# A nanobody against the Rho-binding antiterminator of Rhodonellum

The site on this Rhodonellum Rho-binding antiterminator posed a problem of mixed chemistry. Aromatic and leucine side chains lay among acids and lysines on its strands, beside a lysine-rich loop, so a binder had to cover nonpolar surface while accommodating both kinds of charge. All structures and binding effects described here were predicted by computation, and none was measured.

Target sequence: MTHSMKGKRKYIPINCGYYDRLEAWATTKKTCAITYKNGDSTELVSTKILDLKLLDGIEYLFGENGFLLRLDDLVSIDGIPLEMGNCTF

Starting nanobody: QVQLVESGGGSVQAGGSLRLSCAASGYTDDIKVFGWFRQAPGKEREGVAALVTSDGNTYYADSVKGRFTVSLDNAKNTVYLQMNSLKPEDTALYYCAAVDEDDETSSSGNEYDYWGQGTQVTVSA

The predicted pose of the binder on its target:
């Protein structure tokens, strides 16, 4: 991130219990109905969760067909709203 | 900004191979993920492969698993897509894309901020 002149959007980690739900859905290869923020709009995708990755302090969801999302852009999965909040480091 | 330029497209018979290249230039130190996408006429653009720059992990669409391999040459800032056992169904315009978390204007539903102009791959029966 050094040398960037652009403003950065701060990443706020999601609730660890919610993250555990994501891991369970990824492990069981469940096709999920994911709603997420896209700029000022909310979008919907149906996808399996292929992997979850922490890249330079930012948590990402990798889905099918090139779907890639920061976890703090989630709104809900299968109608279960995103939970924010700290977990133990 | 980041610029992406694809090359290596062309025509090949079914069963053949091609290697696509995507040269990245500009502020490339912040690129976290490279992706390859394709779009056939009359179809929606679909993701084909992705590579995470920090650990080299790769992800593939089911339709290309075992036939396509994505790789990165860090020294040249160039990502490759090796396409083997090509089928007519692989005919499409292939795009390179990249994720840069310093860009607050992320695109819809995927975090790919930068896109190349595309390179055509045509596979004849």
């Amino acid at each position: 991130m050094t040398h960037s002149m652009k403003g950065k959007r701060k990443y706020i980690p999601i609730n660890c219990g919610y993250y555990d739900r994501l891991e369970a859905w990824a492990t069981t290869k469940k096709t999920c109905a994911i709603t997420y923020k896209n700029g000022d709009s909310t979008e919907l995708v149906s996808t399996k969760i292929l992997d979850l990755k922490l890249l330079d302090g930012i948590e990402y969801l990798f889905g099918e067909n090139g779907f890639l999302l920061r976890l703090d852009d989630l709104v809900s999965i299968d109608g279960i709203p995103l939970e924010m909040g700290n977990c133990t480091f | 900004q980041v610029q992406l330029v694809e090359s290596g497209g062309g025509s090949v018979q079914a069963g053949g191979s091609l290697r696509l290249s995507c040269a990245a230039s500009g502020y490339t130190d912040d690129i976290k993920v490279f992706g390859w996408f394709r779009q056939a006429p009359g179809k929606e653009r679909e993701g084909v492969a992705a590579l995470v720059t920090s650990d080299g992990n790769t992800y593939y669409a089911d339709s290309v698993k075992g036939r396509f391999t994505v790789s990165l040459d860090n020294a040249k800032n160039t990502v490759y897509l090796q396409m083997n056992s090509l089928k007519p169904e692989d005919t499409a315009l292939y795009y390179c894309a990249a994720v840069d978390e310093d860009d607050e204007t992320s695109s819809s539903g995927n975090e790919y901020d930068y896109w190349g102009q595309g390179t055509q791959v045509t596979v004849s029966a």

Residues were numbered sequentially along each chain, without an antibody numbering scheme. All mutations were in the binder, and each variant was built on and compared with the current lead, initially the starting nanobody.

## CDR2 and the acidic stretch of CDR3

D30N+Y59E+D102S was computed to be unfavorable and gave no reliable pose. In the current lead, binder Tyr59 in CDR2 hydrogen-bonded to target Asp51 and lay against target Phe62, while binder Asp102 in CDR3 formed a salt bridge with target Lys8. Binder Asp30 in CDR1 had no stable contact. Replacing the ring with an acid beside another acid, or removing the salt bridge, could each have been costly.

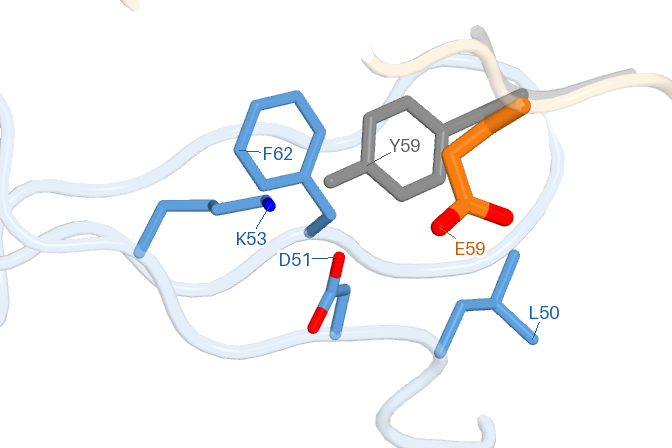
Y59E is shown with the old side chain in gray, the new one in orange, and target Leu50, Asp51, Lys53 and Phe62 in blue. Each close-up shows one of several predicted models, with close polar atoms joined by dashes; only those that persist from model to model count as bonds in the text.

Y59Q+D100Y+E101D was also computed to be unfavorable, with no dependable placement on the target. Glutamine could still form hydrogen bonds but lacked the ring of binder Tyr59. In CDR3, the mutations removed the acid that paired binder Asp100 with target Lys6 and shortened binder Glu101, which had reached target Ile58 and Tyr60. Their separate effects were unresolved.

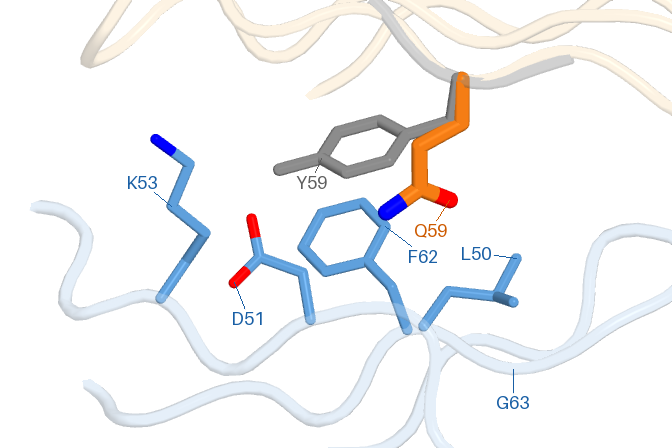
Y59Q, laid onto the current lead's pose, is shown with target Asp51, Lys53 and Phe62.

For D55S+N57S+D100E, the computed effect was unfavorable and the pose uncertain. Binder Asp55 and Asn57 in CDR2 had both met target Lys53, the first through a salt bridge and the second through packing. Two serines offered less reach and no charge, whereas the glutamate at binder position 100 kept the charge that had faced target Lys6.

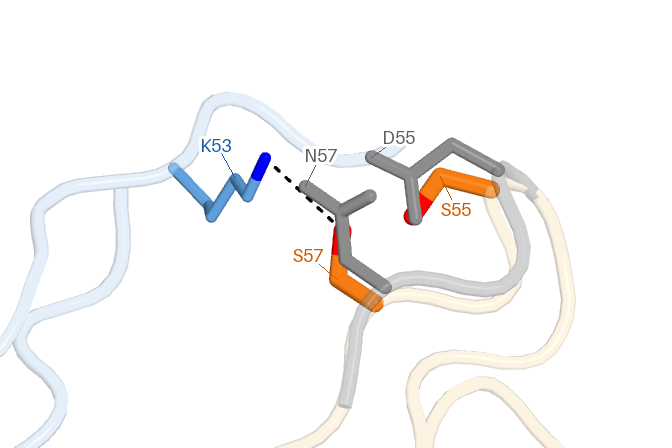
D55S and N57S are shown with target Lys53.

E101D+G109S+Y112R, all in CDR3, was computed to be unfavorable and yielded no trustworthy complex. Binder Gly109 had only grazed the target, but binder Tyr112 had rested on target Leu68, a nonpolar partner less suited to arginine. The shorter acid at binder position 101 may also have fallen short of target Tyr60.

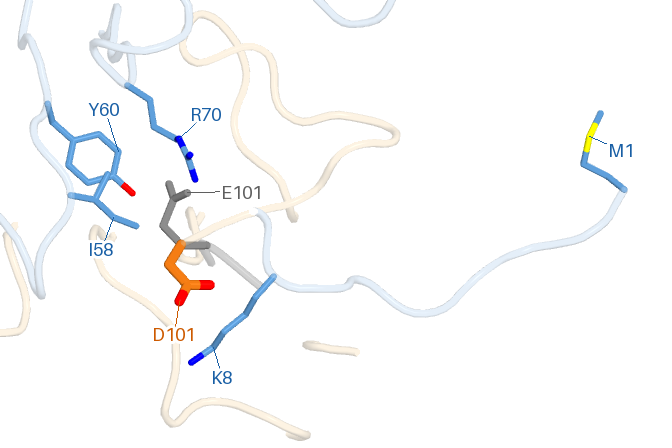
E101D is shown with target Lys8, Ile58, Tyr60 and Arg70.

D55S alone was computed to be unfavorable, again without a convincing pose. This mutation removed the binder carboxylate paired with target Lys53, suggesting that the salt bridge helped hold CDR2 in place. It could also have accounted for the earlier result with D55S+N57S+D100E.

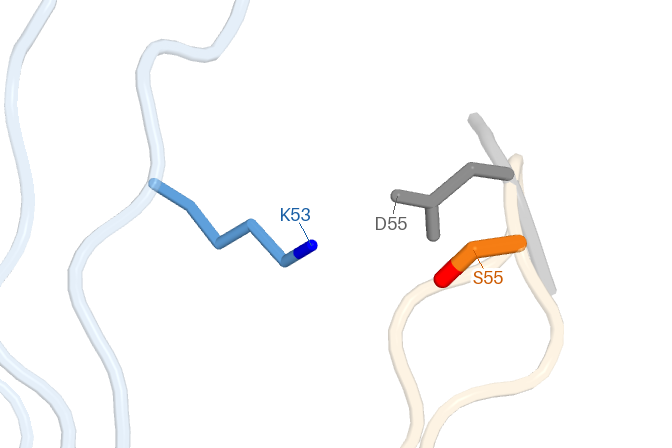
D55S is shown with target Lys53.

## The C-terminal half of CDR3

S108D+E111M was computed to be about neutral and was not carried forward. Binder Met111 kept the glutamate's packing on target Leu68, Leu69 and Arg70, added target Tyr60, and removed a like charge near target Asp73. Binder Asp108, however, lost the backbone hydrogen bond that serine had made to target Asn38. Elsewhere, binder Ser106 gained a hydrogen bond to target Arg9 and binder Asn57 left target Lys53, so gains and losses may have canceled.

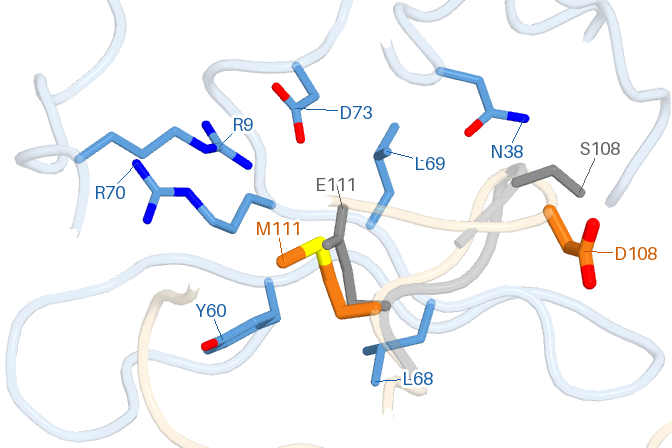
E111M and S108D are shown with target Asn38, Tyr60, Leu68, Arg70 and Asp73.

S106F+G109S made little computed difference, and the current lead stood. Both original residues had touched the target only lightly. Binder Phe106 now packed against target Gly39 and binder Ser109 against target Tyr36, while binder Glu101 lost its hydrogen bond to target Tyr60. The added packing brought no net benefit.

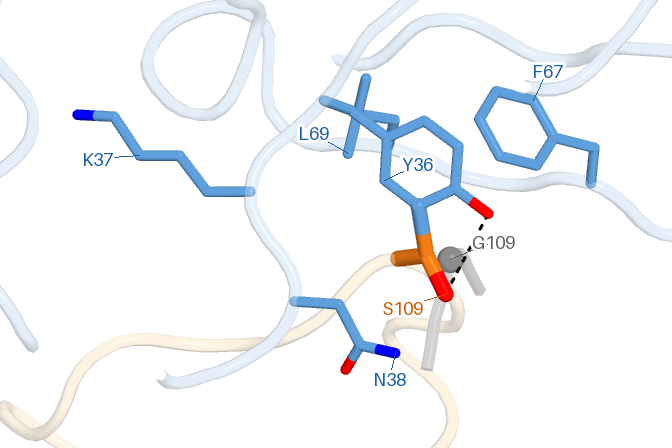
G109S is shown with target Tyr36, Asn38, Phe67 and Leu69.

Y59D+E101D+E111L was computed to be unfavorable, and no reliable pose emerged. Leucine at binder position 111 was a plausible match for target Leu68 and Leu69, but binder Asp59 put a short acid where a ring had covered target Asp51 and Phe62. E101D had now appeared in three unfavorable variants, always with other mutations, so its own cost remained unknown.

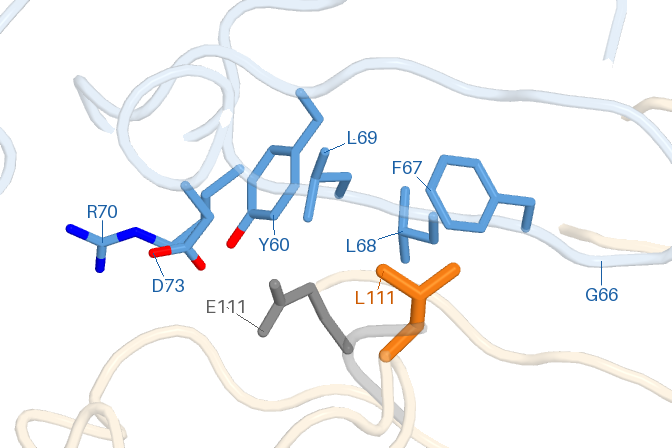
E111L, laid onto the current lead's pose, is shown with target Tyr60, Leu68, Leu69, Arg70 and Asp73.

## CDR1 and the charges along CDR3

D30S+K32D was computed to be strongly favorable and became the current lead. Binder position 30 made no stable contact before or after. Binder Asp32 gave up the lysine's salt bridge with target Asp56, remained near that acid, and packed on target Leu55, which binder Val52 released. Binder Glu101 shifted from target Tyr60 to Asp56, and binder Glu111 gained packing on target Tyr60. With a salt bridge lost and like charges brought together, the contacts did not explain the gain, and neither mutation could be credited alone.

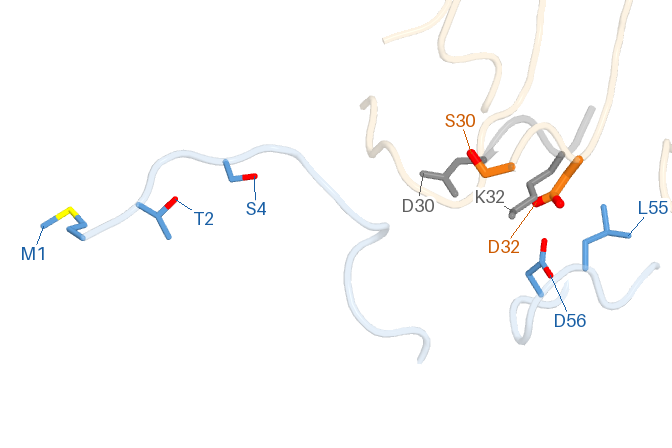
K32D and D30S are shown with target Leu55 and Asp56.

S107G+E111K was computed to be strongly unfavorable. Binder position 107 barely reached target Asn38 in either form. Binder Lys111 formed a salt bridge with target Asp73, but it approached the positive target Arg9 and lost the packing on target Tyr60, Leu68 and Leu69. Covering that nonpolar patch may have mattered more than pairing with the acid, although added flexibility from the glycine could have contributed.

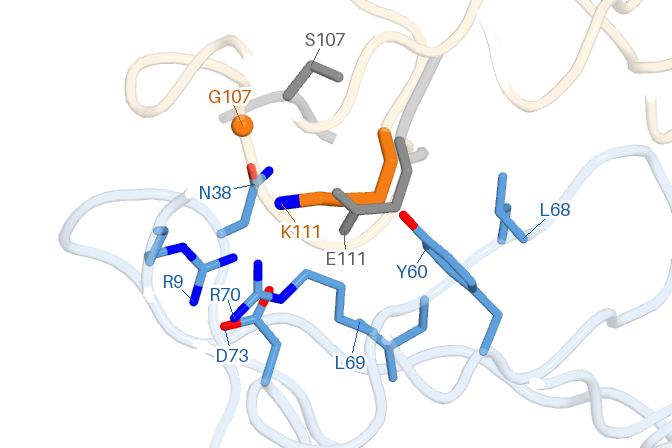
E111K and S107G are shown with target Arg9, Asn38, Tyr60, Leu68 and Asp73.

The computed effect of D102Q+Y112R was likewise strongly unfavorable. Binder Asp102, by now only brushing target Met5, Lys6 and Gly7, became a glutamine with no stable contact. Binder Arg112 stayed on target Leu68 and added a hydrogen bond to the backbone of target Gly66. The pose shifted, however, and binder Glu111 lost target Tyr60 and Leu68, again suggesting that this patch needed to stay covered.

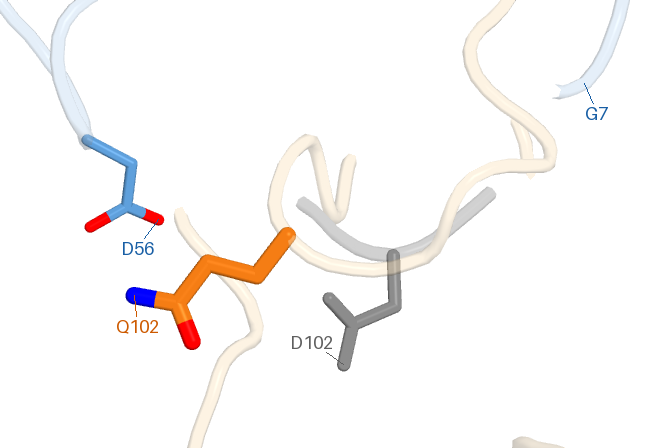
D102Q is shown with target Gly7 and Asp56.

## The CDR3 backbone and the CDR2 contact surface

D103G was computed to be favorable and was carried forward. Binder Asp103 had made a backbone hydrogen bond to target Lys8, whereas the glycine only skimmed target Gly7 and Lys8. Further along the loop, binder Ser108 gained packing on target Tyr36 and Asn38 and a hydrogen bond to the backbone of target Lys37. Glycine's conformational freedom may have let CDR3 settle more closely.

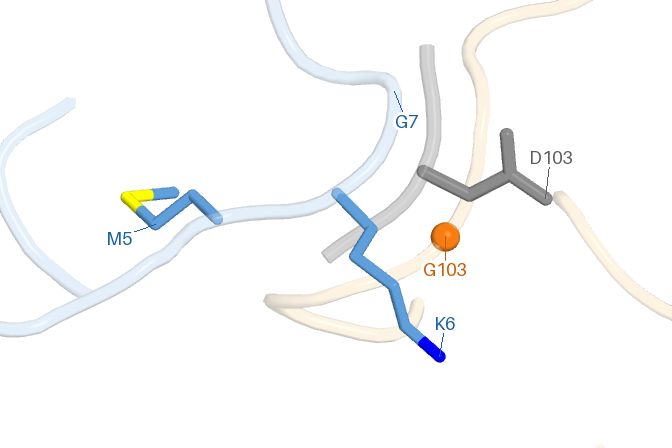
D103G is shown with target Met5, Lys6 and Gly7.

V99L was computed to be essentially neutral and was not retained. The longer CDR3 side chain packed on target Tyr60, which valine had barely reached, and binder Glu104 gained contact with target Lys6. A backbone hydrogen bond between binder Asn110 and target Leu68 disappeared, possibly offsetting those gains.

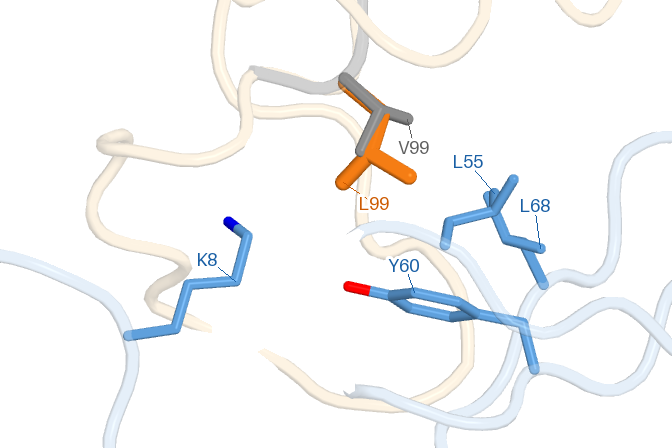
V99L is shown with target Lys8, Leu55, Tyr60 and Leu68.

Y59F+G103R was computed to be unfavorable by a wide margin. Binder Phe59 packed on target Leu50, Asp51 and Phe62 but lacked the hydroxyl that had bonded to target Asp51. Binder Arg103 restored a backbone hydrogen bond to target Lys8, while binder Ser108 lost its contacts with target Tyr36, Lys37 and Asp73. Either the missing hydroxyl or a less flexible, more positive loop could have been responsible.

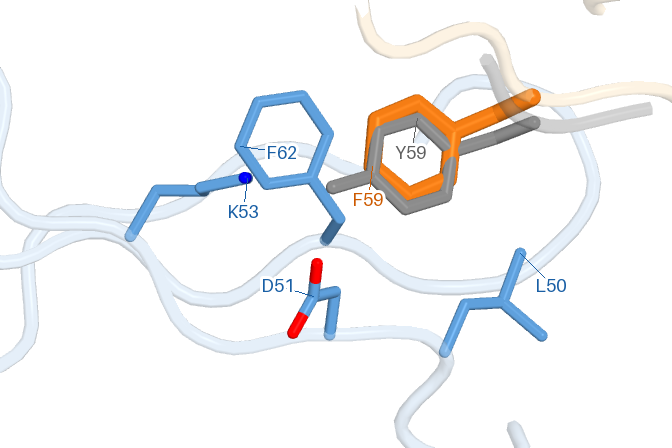
Y59F is shown with target Leu50, Asp51, Lys53 and Phe62.

Y59R+S107Q+G109I also carried a large computed penalty. Binder Arg59 formed a salt bridge with target Asp51 and still touched target Phe62, but it sat near the like charge of target Lys53. Binder Gln107 remained peripheral, and binder Ile109 lost the glycine's backbone hydrogen bond to target Leu68. Binder Val33 also left target Phe62, and binder Ser108 lost contacts with target Tyr36 and Asn38. A branched side chain may have been too bulky at binder position 109, where serine had been tolerated earlier.

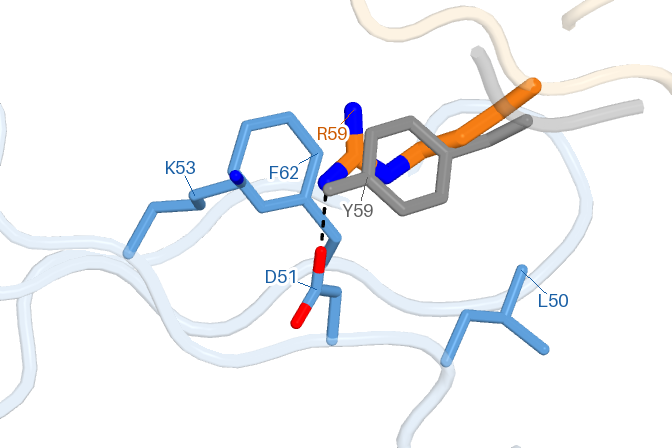
Y59R is shown with target Leu50, Asp51, Lys53 and Phe62.

N57T+D100S+S108G was computed to be favorable and replaced the current lead. Binder Thr57 kept the packing on target Lys53 and added a hydrogen bond to it. Binder Ser100 lost the aspartate's backbone hydrogen bond to target Lys8, but binder Gly103 formed one instead. Binder Gly108 gave up the serine's packing and hydrogen bonds around target Tyr36, Lys37, Asn38 and Asp73, so those contacts were evidently dispensable in this combination. No single mutation could be assigned the gain.

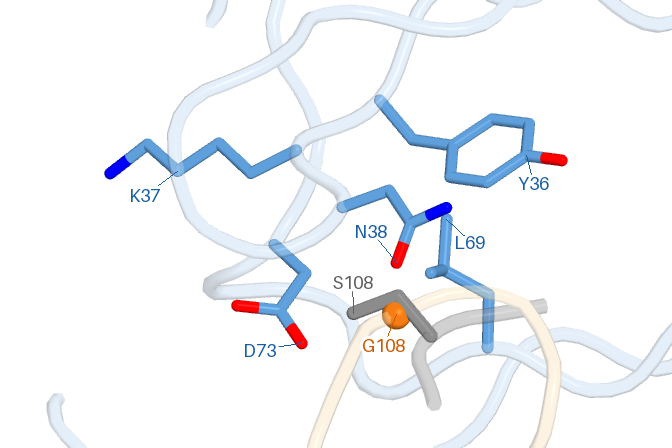
S108G is shown with target Tyr36, Lys37, Asn38, Leu69 and Asp73.

S100R was computed to be strongly unfavorable. Binder Ser100 had lightly touched target Lys8, whereas the arginine found no stable partner, and the backbone hydrogen bond from binder Gly103 to that lysine was lost. New packing of binder Val52 on target Lys53 and Leu55 did not compensate. A large cation probably disturbed CDR3 beside the target's lysine-rich loop.

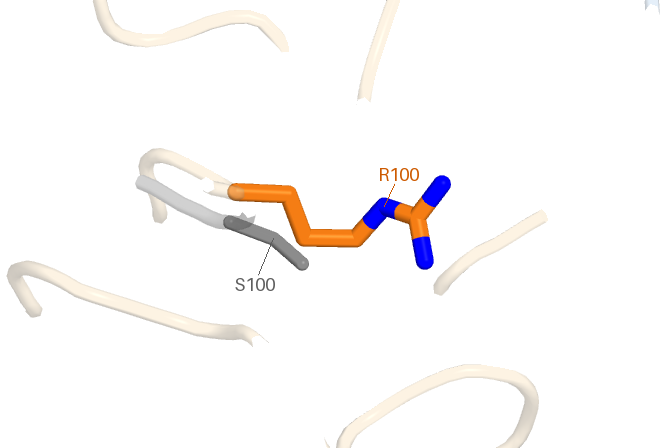
S100R is shown, with no target residue close enough to be drawn.

## What the target asks of a binder

The best design carried D30S+K32D+N57T+D100S+D103G+S108G. It was computed to be far more favorable than the starting nanobody, and its interface was predicted with confidence.

Final nanobody: QVQLVESGGGSVQAGGSLRLSCAASGYTDSIDVFGWFRQAPGKEREGVAALVTSDGTTYYADSVKGRFTVSLDNAKNTVYLQMNSLKPEDTALYYCAAVSEDGETSSGGNEYDYWGQGTQVTVSA

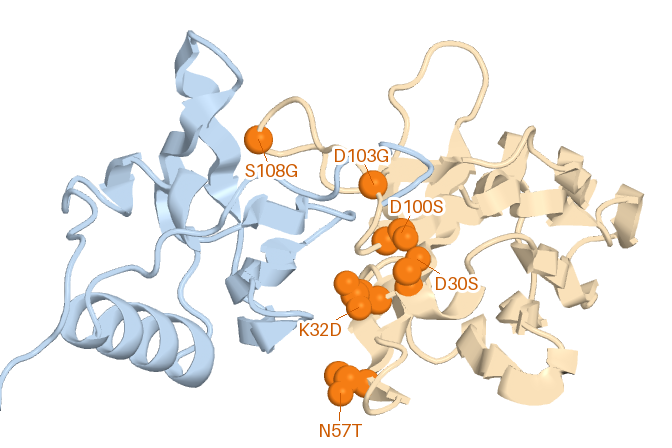
The final complex is shown with the target in pale blue, the binder in pale orange, and side chains that differ from the start as orange spheres.

The predictions favored an acid at binder position 55, paired with target Lys53 and supported by a small hydrogen-bonding residue such as binder Thr57. They also favored binder Tyr59, whose ring covered target Leu50 and Phe62 while its hydroxyl bonded to target Asp51. Every variant replacing it was unfavorable, although none changed it alone. Binder Val33 and Val52 completed the packing on target Phe62, and framework residues Phe37 and Gly47 met target Gly66 and Asn65, respectively.

In CDR3, the predictions favored a long side chain at binder position 111, glutamate or possibly methionine, lying across target Tyr60, Leu68, Leu69 and Arg70, with binder Tyr112 on target Leu68. Small residues suited binder positions 100, 103, 108 and 109, with direct evidence for glycine at 103. Binder Glu104 and Asp113 met target Lys6 and Lys8, respectively.

The predictions argued against removing the acid at binder position 55 or placing arginine at 100. Less directly, they argued against positive charges at binder positions 59, 103, 111 and 112. Salt bridges alone were a poor guide: two variants that gained one were strongly unfavorable, while the strongly favorable CDR1 pair, binder Ser30 and Asp32, gave one up.